# Nanobody swaps against a putative quinol monooxygenase

The target was a putative quinol monooxygenase from *Streptomyces hygroscopicus*.

Target sequence: MSHTYLQIIVDYQIESGAEQTVLEALAHLAADSRQEPGNLSYEFFRDVEDPLHVVVLERYTDDEAFAAHRASPHFATIATEQIIPHLTERVVRTFSSR

Starting nanobody, numbered sequentially along the chain: QVQLQESGGGLVQPGGSLRLSCAASGTIGRIPFIGWYRQAPGKERELVASIDQFGFRTYAESVEGRFTISRDNVKNTLYLQMNSLKPEDTAMYYCRDDGTGSWGQGTQVTVSS

The predicted pose of the binder on its target:
Amino acid sequence: MSHTYLQIIVDYQIESGAEQTVLEALAHLAADSRQEPGNLSYEFFRDVEDPLHVVVLERYTDDEAFAAHRASPHFATIATEQIIPHLTERVVRTFSSR
Amino acid sequence: QVQLQESGGGLVQPGGSLRLSCAASGTIGRIPFIGWYRQAPGKERELVASIDQFGFRTYAESVEGRFTISRDNVKNTLYLQMNSLKPEDTAMYYCRDDGTGSWGQGTQVTVSS
């Protein structure tokens, strides 16, 4: 079996005043995402030099697993409805470990 | 279901540019995630770029800064502008609705000196 995985790096810039709302929702999203069959890890970190900046590190078995994550009910109810409306910037980059 | 049709592939020299188009039969602006995938011979299909219903974009690191995804909600068309093309960009490029799992038939991009 291959040991390859897809690394996702997400940079959030949170709208001032929404920090606690986003971080609480992100904790729930992380917990649900870790239950997905194709998720290998889900961690998020707050930038100590910019408390409005959060980095999310996600690993999936492949691109199909990442597509399933984005199509999941918990992505829609948490990410789309509770996190994204409070962001001024969201940048997603994918990295293949070949 | 949504029907997707790619076009715009071709043979191009390294450093060249191409613009891929994907015509959608449905309302493209309502699709939660729509994007471009590619598959080179002997390799797995990989996500190249996607755009969500809010306009946020995802890019593979290997294409960041060189490729730009966009969509035209009036024409129901998704685009991939590919600049500074490299031989390793050679692949069949597919349009996909990630929500339904629908794929286009693909368009070949070949970057060769």
């Amino acid at each position: 079996m291959s040991h390859t995985y897809l690394q996702i790096i997400v940079d959030y810039q949170i709208e001032s005043g929404a920090e606690q709302t986003v971080l609480e929702a992100l904790a729930h999203l992380a917990a649900d995402s870790r239950q997905e069959p194709g998720n290998l890890s889900y961690e998020f970190f707050r930038d100590v030099e910019d408390p409005l900046h959060v980095v999310v590190l996600e690993r999936y078995t492949d691109d199909e697993a990442f597509a399933a994550h984005r199509a999941s009910p918990h992505f829609a109810t948490i990410a789309t409805e509770q996190i994204i409306p409070h962001l001024t910037e969201r940048v997603v980059r994918t990295f293949s470990s070949r | 279901q949504v029907q997707l049709q790619e076009s715009g592939g071709g043979l191009v020299q390294p450093g060249g540019s191409l613009r891929l188009s994907c015509a959608a039969s449905g309302t493209i602006g309502r699709i939660p995630f729509i994007g471009w995938y590619r598959q080179a011979p002997g390799k797995e299909r990989e996500l190249v770029a996607s755009i969500d219903q809010f306009g946020f974009r995802t890019y593979a690191e290997s294409v960041e800064g060189r490729f730009t995804i966009s969509r035209d909600n009036v024409k129901n068309t998704l685009y991939l502008q590919m600049n500074s093309l490299k031989p390793e960009d050679t692949a069949m490029y597919y349009c996909r609705d990630d929500g339904t799992g629908s794929w286009g038939q693909g368009t070949q991009v070949t970057v060769s000196s």

All structures and outcomes here came from computational prediction rather than laboratory measurement.

## Asp52→Ile

The binder's Asp52, in CDR2, only grazed target Arg90. The Asp52→Ile form was predicted to grip the target far less tightly than the starting design, which remained the baseline. No reliable bound structure emerged. A negative charge near the arginine may have mattered more than the faint contact suggested.

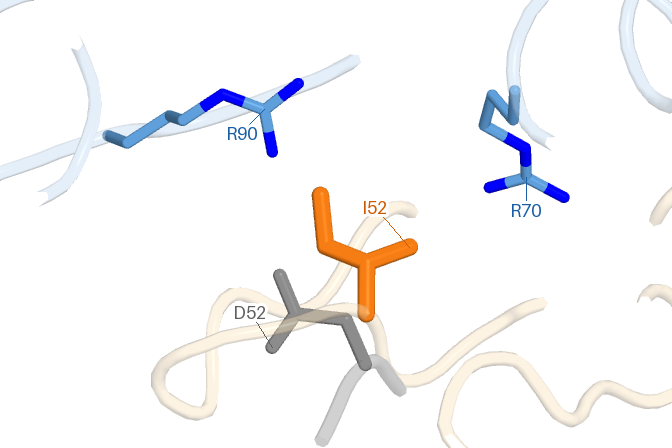
Asp52→Ile laid onto the earlier pose, with the old side chain gray, the new one orange, and target Arg70 and Arg90 blue. The close-ups each come from a single predicted structure, whose polar contacts are dashed; the text goes by what most predictions agree on, which may be fewer bonds.

## Phe33→Trp

In CDR1, Phe33 rested against target Arg70 and Phe75. Given Phe33→Trp, the model expected greatly diminished binding. It could not place this candidate with confidence, perhaps because the double ring was too large for the site.

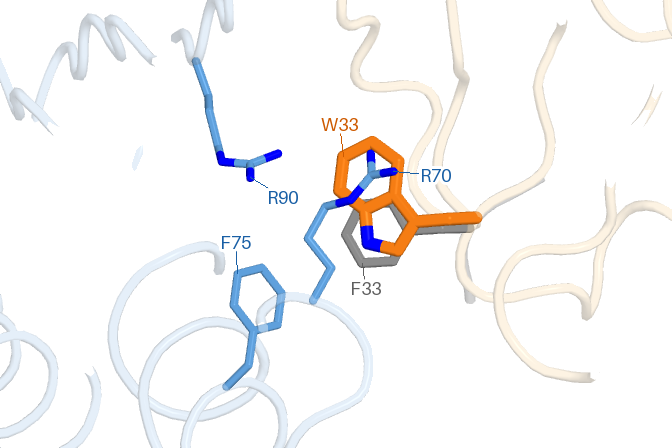
Phe33→Trp beside target Arg70, Phe75 and Arg90.

## Tyr59→Ala

Tyr59 in CDR2 formed backbone-to-backbone hydrogen bonds with Val92 and Thr94 on a target strand. The modelled interaction of the Tyr59→Ala variant gained strength, and this candidate became the baseline.

Alanine kept those bonds, which did not need the ring. Elsewhere, binder Thr58 gained a hydrogen bond to target Arg70, while binder Asp98 lost its packing against target Ala67. The smaller side chain may have let this stretch settle more favorably against the target.

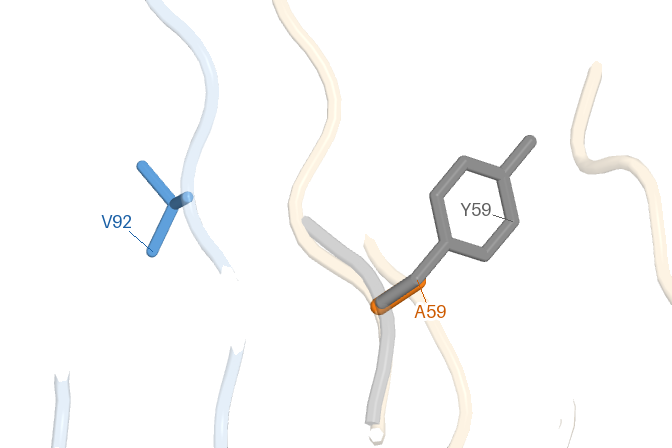
Tyr59→Ala next to target Val92.

## Thr58→Val

Thr58 in CDR2 hydrogen-bonded to target Arg70 and lay against target Val92. For Thr58→Val, binding was expected to be weaker than the baseline's.

Valine packed against target Phe66 and Val92, and binder Asp98 regained its contact with target Ala67. Valine resembles threonine in shape but lacks the hydroxyl, so the added packing apparently did not repay the lost hydrogen bond.

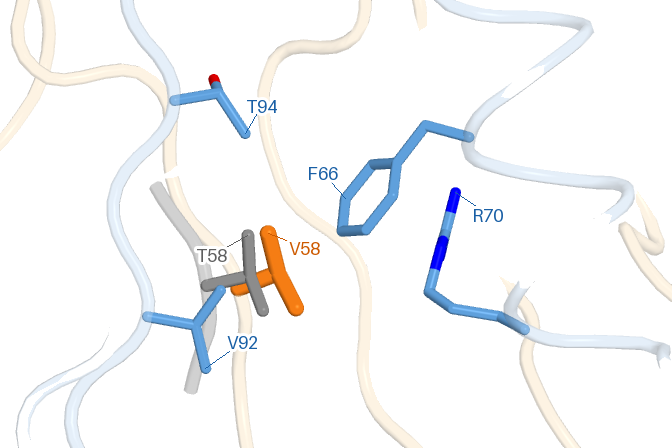
Thr58→Val among target Phe66, Arg70, Val92 and Thr94.

## Phe56→Tyr

The ring of Phe56 in CDR2 sat against target Ile84, Glu89 and Arg90. Once Phe56→Tyr was made, the binder was predicted to hold the target much more loosely than the baseline did. There was no dependable pose. The added hydroxyl may have been crowded, or buried without a partner.

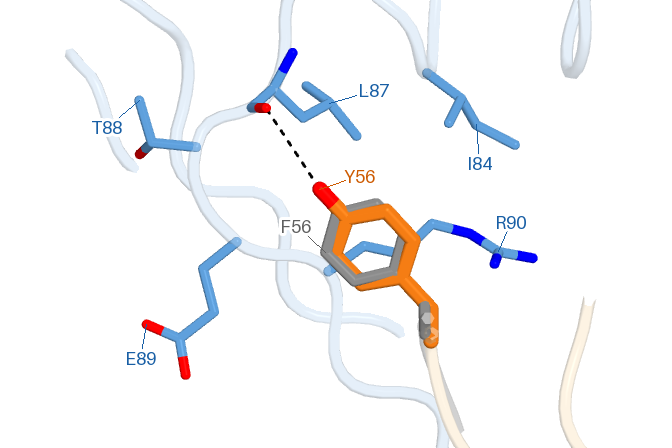
Phe56→Tyr with target Ile84, Glu89, Arg90 and their neighbors.

## Asp98→Met

Asp98 in CDR3 formed a salt bridge with target Arg70. The complex with the Asp98→Met variant was computed to be far weaker than the baseline's. Its geometry was uncertain, but uncharged methionine cannot form that bridge, which was the likely cost.

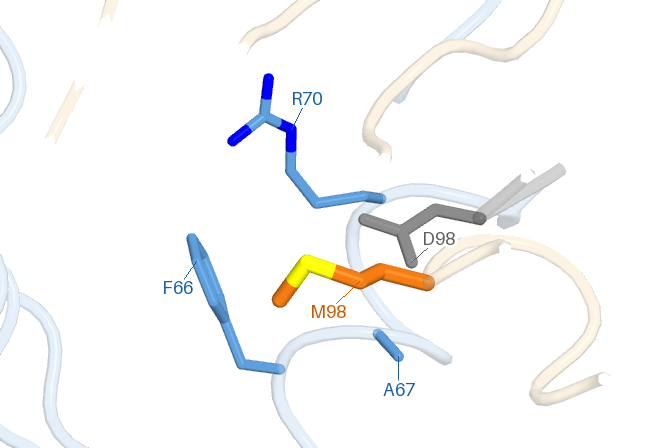
Asp98→Met near target Phe66, Ala67 and Arg70.

## Phe54→Pro

Phe54 in CDR2 leaned on Thr80 in a target helix. The Phe54→Pro form had a much looser predicted grip than the baseline.

Proline touched target Ile84 instead. Binder Phe33 lost contact with target Phe75, and binder Thr58 lost its hydrogen bond to target Arg70. Besides removing an aromatic surface, proline constrains the backbone and may have shifted how the loop sat.

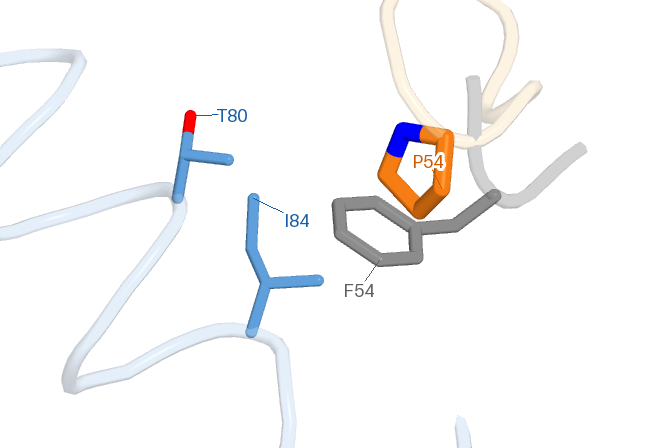
Phe54→Pro beside target Thr80 and Ile84.

## Asp52→Phe

Binder Asp52 still made only glancing contact with target Arg90. With Asp52→Phe, the model expected sharply diminished binding. No trustworthy placement was found. Like isoleucine, phenylalanine put hydrophobic bulk where a small acid probably suited the nearby arginine.

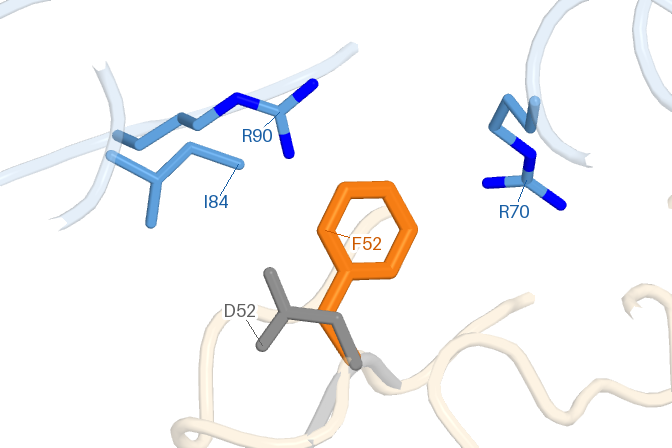
Asp52→Phe laid onto the earlier pose, with target Arg70, Ile84 and Arg90.

## Gly99→Asn

Gly99 in CDR3 had no consistent contact with the target. The predicted interaction of the Gly99→Asn variant gained strength over the baseline, and the swap was carried forward alongside Ala59.

Asparagine only brushed target Ala71, too little to explain the gain. Replacing a flexible glycine may have steadied the loop.

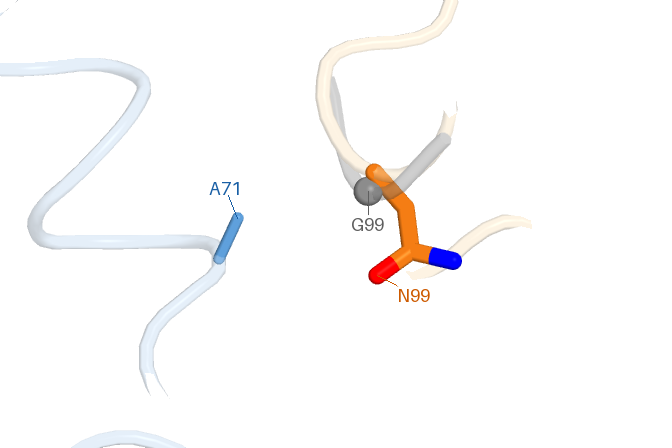
Gly99→Asn near target Ala71.

## Gly29→Ser + Phe33→Tyr

In CDR1, Gly29 made no lasting target contact, while Phe33 lay against target Arg70 and Phe75. For Gly29→Ser + Phe33→Tyr, binding was expected to be stronger, and both swaps entered the baseline.

Ser29 also had no regular partner. Tyr33 kept the ring's packing and added a hydrogen bond to target Arg90, which now also formed a salt bridge with binder Asp52. Because the swaps came together, this candidate could not show which one helped.

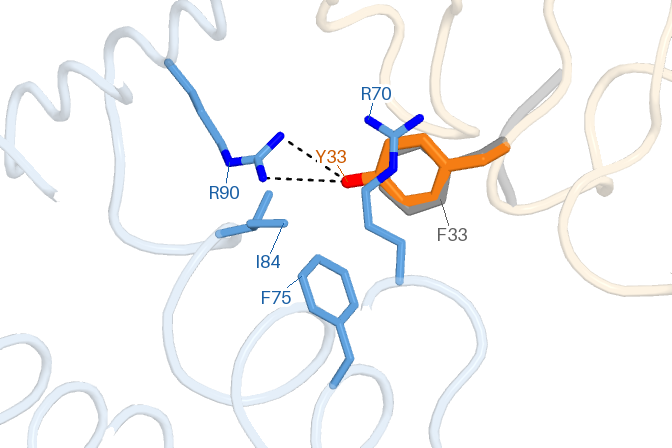
Phe33→Tyr among target Arg70, Phe75, Ile84 and Arg90.

## Asp52→Tyr

Binder Asp52 now paired its charge with target Arg90. Once Asp52→Tyr was made, the predicted grip was far looser than the baseline's. The model did not settle on a bound arrangement. Tyrosine's neutral hydroxyl, on a much larger side chain, was apparently no substitute for a carboxylate.

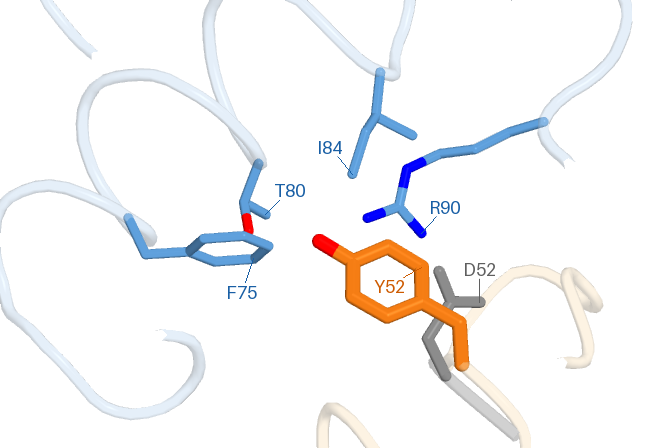
Asp52→Tyr laid onto the earlier pose, with target Phe75, Thr80, Ile84 and Arg90.

## Arg96→Met

Arg96 in CDR3 made a salt bridge with Glu64 on a target helix. The modelled complex with the Arg96→Met variant held together far less tightly than the baseline's. Its contacts could not be read reliably. Methionine kept much of arginine's length without its charge, pointing to the lost ion pair as the cause.

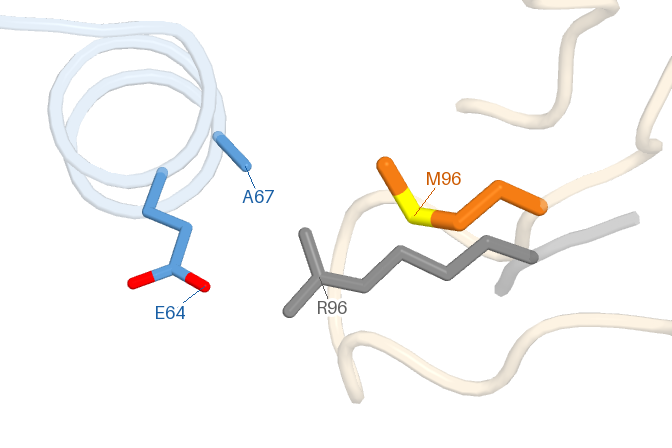
Arg96→Met beside target Glu64 and Ala67.

## Asn99→Ile

Binder Asn99 lightly touched target Arg70 and Ala71. The Asn99→Ile form was predicted to grip about as tightly as the baseline, so asparagine stayed.

Isoleucine packed against target Ala71 without evident benefit. That polar and hydrophobic residues did similarly well fitted the idea that replacing glycine mattered more than any particular contact.

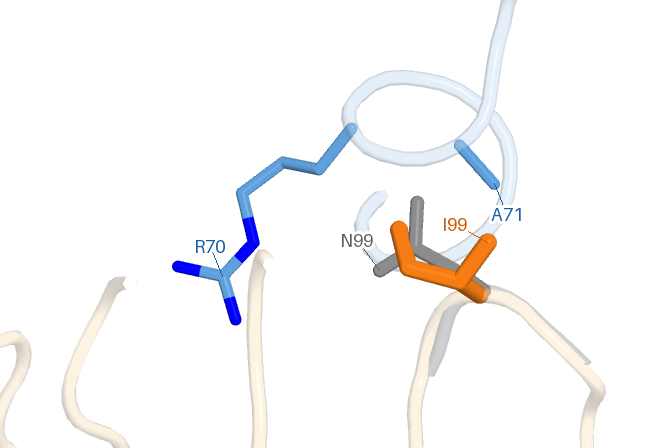
Asn99→Ile next to target Arg70 and Ala71.

## Tyr33→Asn

Binder Tyr33 rested on target Arg70 and Phe75 and hydrogen-bonded to target Arg90. Given Tyr33→Asn, the model expected binding to be much diminished.

Of those partners, asparagine kept only Arg70. Binder Thr58 lost its hydrogen bond to that arginine, although the binder's own Glu64 gained a salt bridge with target Arg93. Asparagine was probably too small for a site where tryptophan had seemed too large.

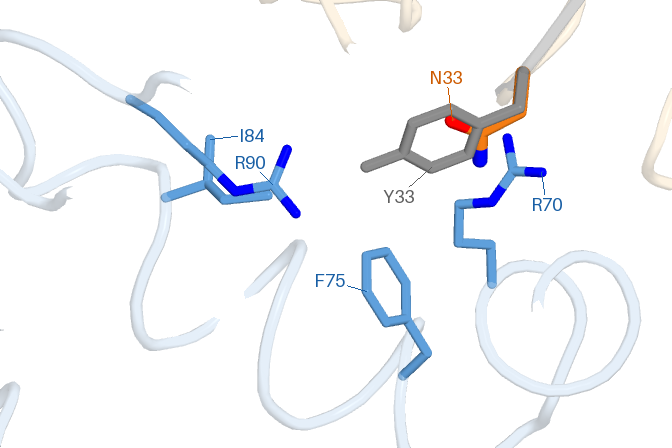
Tyr33→Asn with target Arg70, Phe75, Ile84 and Arg90.

## Asp52→Gly

This swap removed the side chain of binder Asp52, the salt-bridge partner of target Arg90. The computed interaction lost a great deal of strength against the baseline, and no credible pose emerged.

Since glycine adds no bulk, crowding alone could not explain the losses at this position. All four replacements removed the carboxylate, making that the likeliest common cause.

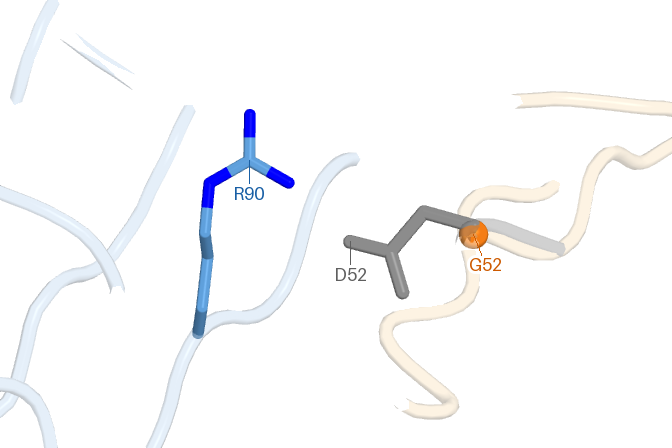
Asp52→Gly laid onto the earlier pose, near target Arg90.

## Thr58→His

Binder Thr58 linked two parts of the target, hydrogen-bonding to Arg70 on a helix and touching Val92 on a strand. For Thr58→His, binding was expected to be far weaker than the baseline's.

The candidate could not be positioned reliably. Histidine can form hydrogen bonds, but its ring probably did not fit, which would explain a larger loss than with valine.

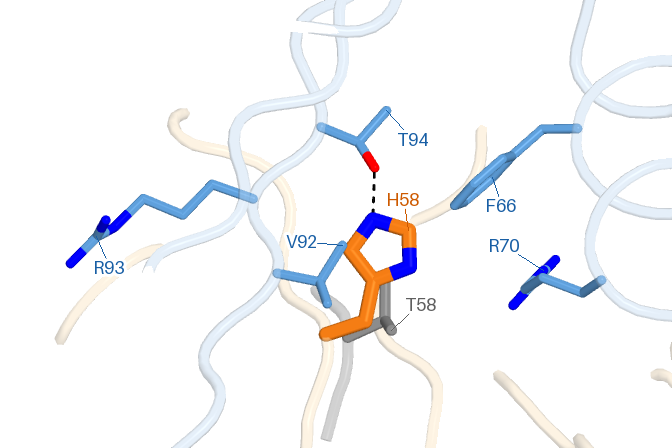
Thr58→His among target Phe66, Arg70, Val92, Arg93 and Thr94.

## Tyr33→Phe

This swap removed the hydroxyl through which binder Tyr33 bonded to target Arg90, leaving the ring that met target Arg70 and Phe75. With Tyr33→Phe made, the binder was predicted to hold on about as tightly as the baseline, which kept tyrosine.

The ring's packing survived, but the hydrogen bond and the salt bridge from binder Asp52 to target Arg90 both disappeared. Neither seemed essential, so the value of Asp52 may have lain in looser electrostatic attraction or in shaping its loop. The result also hinted that Ser29 contributed to the earlier paired gain, though no contact explained how.

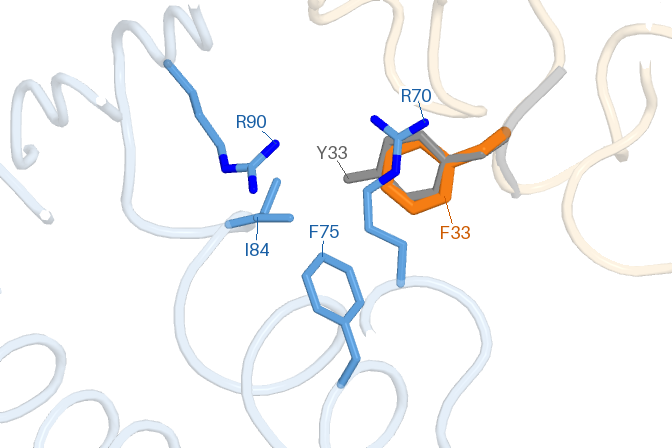
Tyr33→Phe beside target Arg70, Phe75, Ile84 and Arg90.

## Gly29→Ser + Phe33→Tyr + Tyr59→Ala + Gly99→Asn

The best design carried these four swaps and no others. It was predicted to bind far more strongly than the starting nanobody, with moderate confidence in the modelled interface.

Final sequence: QVQLQESGGGLVQPGGSLRLSCAASGTISRIPYIGWYRQAPGKERELVASIDQFGFRTAAESVEGRFTISRDNVKNTLYLQMNSLKPEDTAMYYCRDDNTGSWGQGTQVTVSS

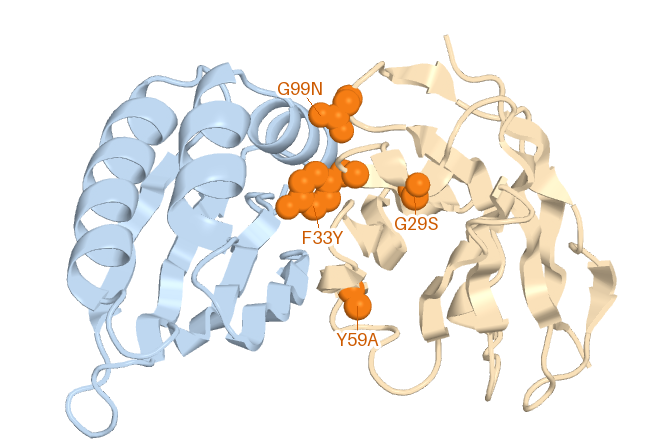
The whole final complex, with the target pale blue, the binder pale orange and the side chains that differ from the start as orange spheres.

The predictions favored a binder that complemented the target's charges: Arg96 facing target Glu64, Asp98 facing target Arg70, and Asp52 near target Arg90. They also favored a six-membered aromatic ring at binder position 33, against target Arg70 and Phe75, and phenylalanines at 54 and 56, over the target patch around Thr80 and Ile84. Position 58 did best with threonine, small and able to hydrogen-bond to target Arg70.

Binder positions 59 and 61 held the target strand through their backbones, and alanine served better than tyrosine at 59. Position 99 accepted asparagine or isoleucine in place of glycine. The swaps to avoid, by these predictions, were those that neutralized binder positions 52, 96 or 98, greatly enlarged or shrank the side chain at 33, put proline at 54, added a hydroxyl at 56, or replaced the hydroxyl-bearing threonine at 58.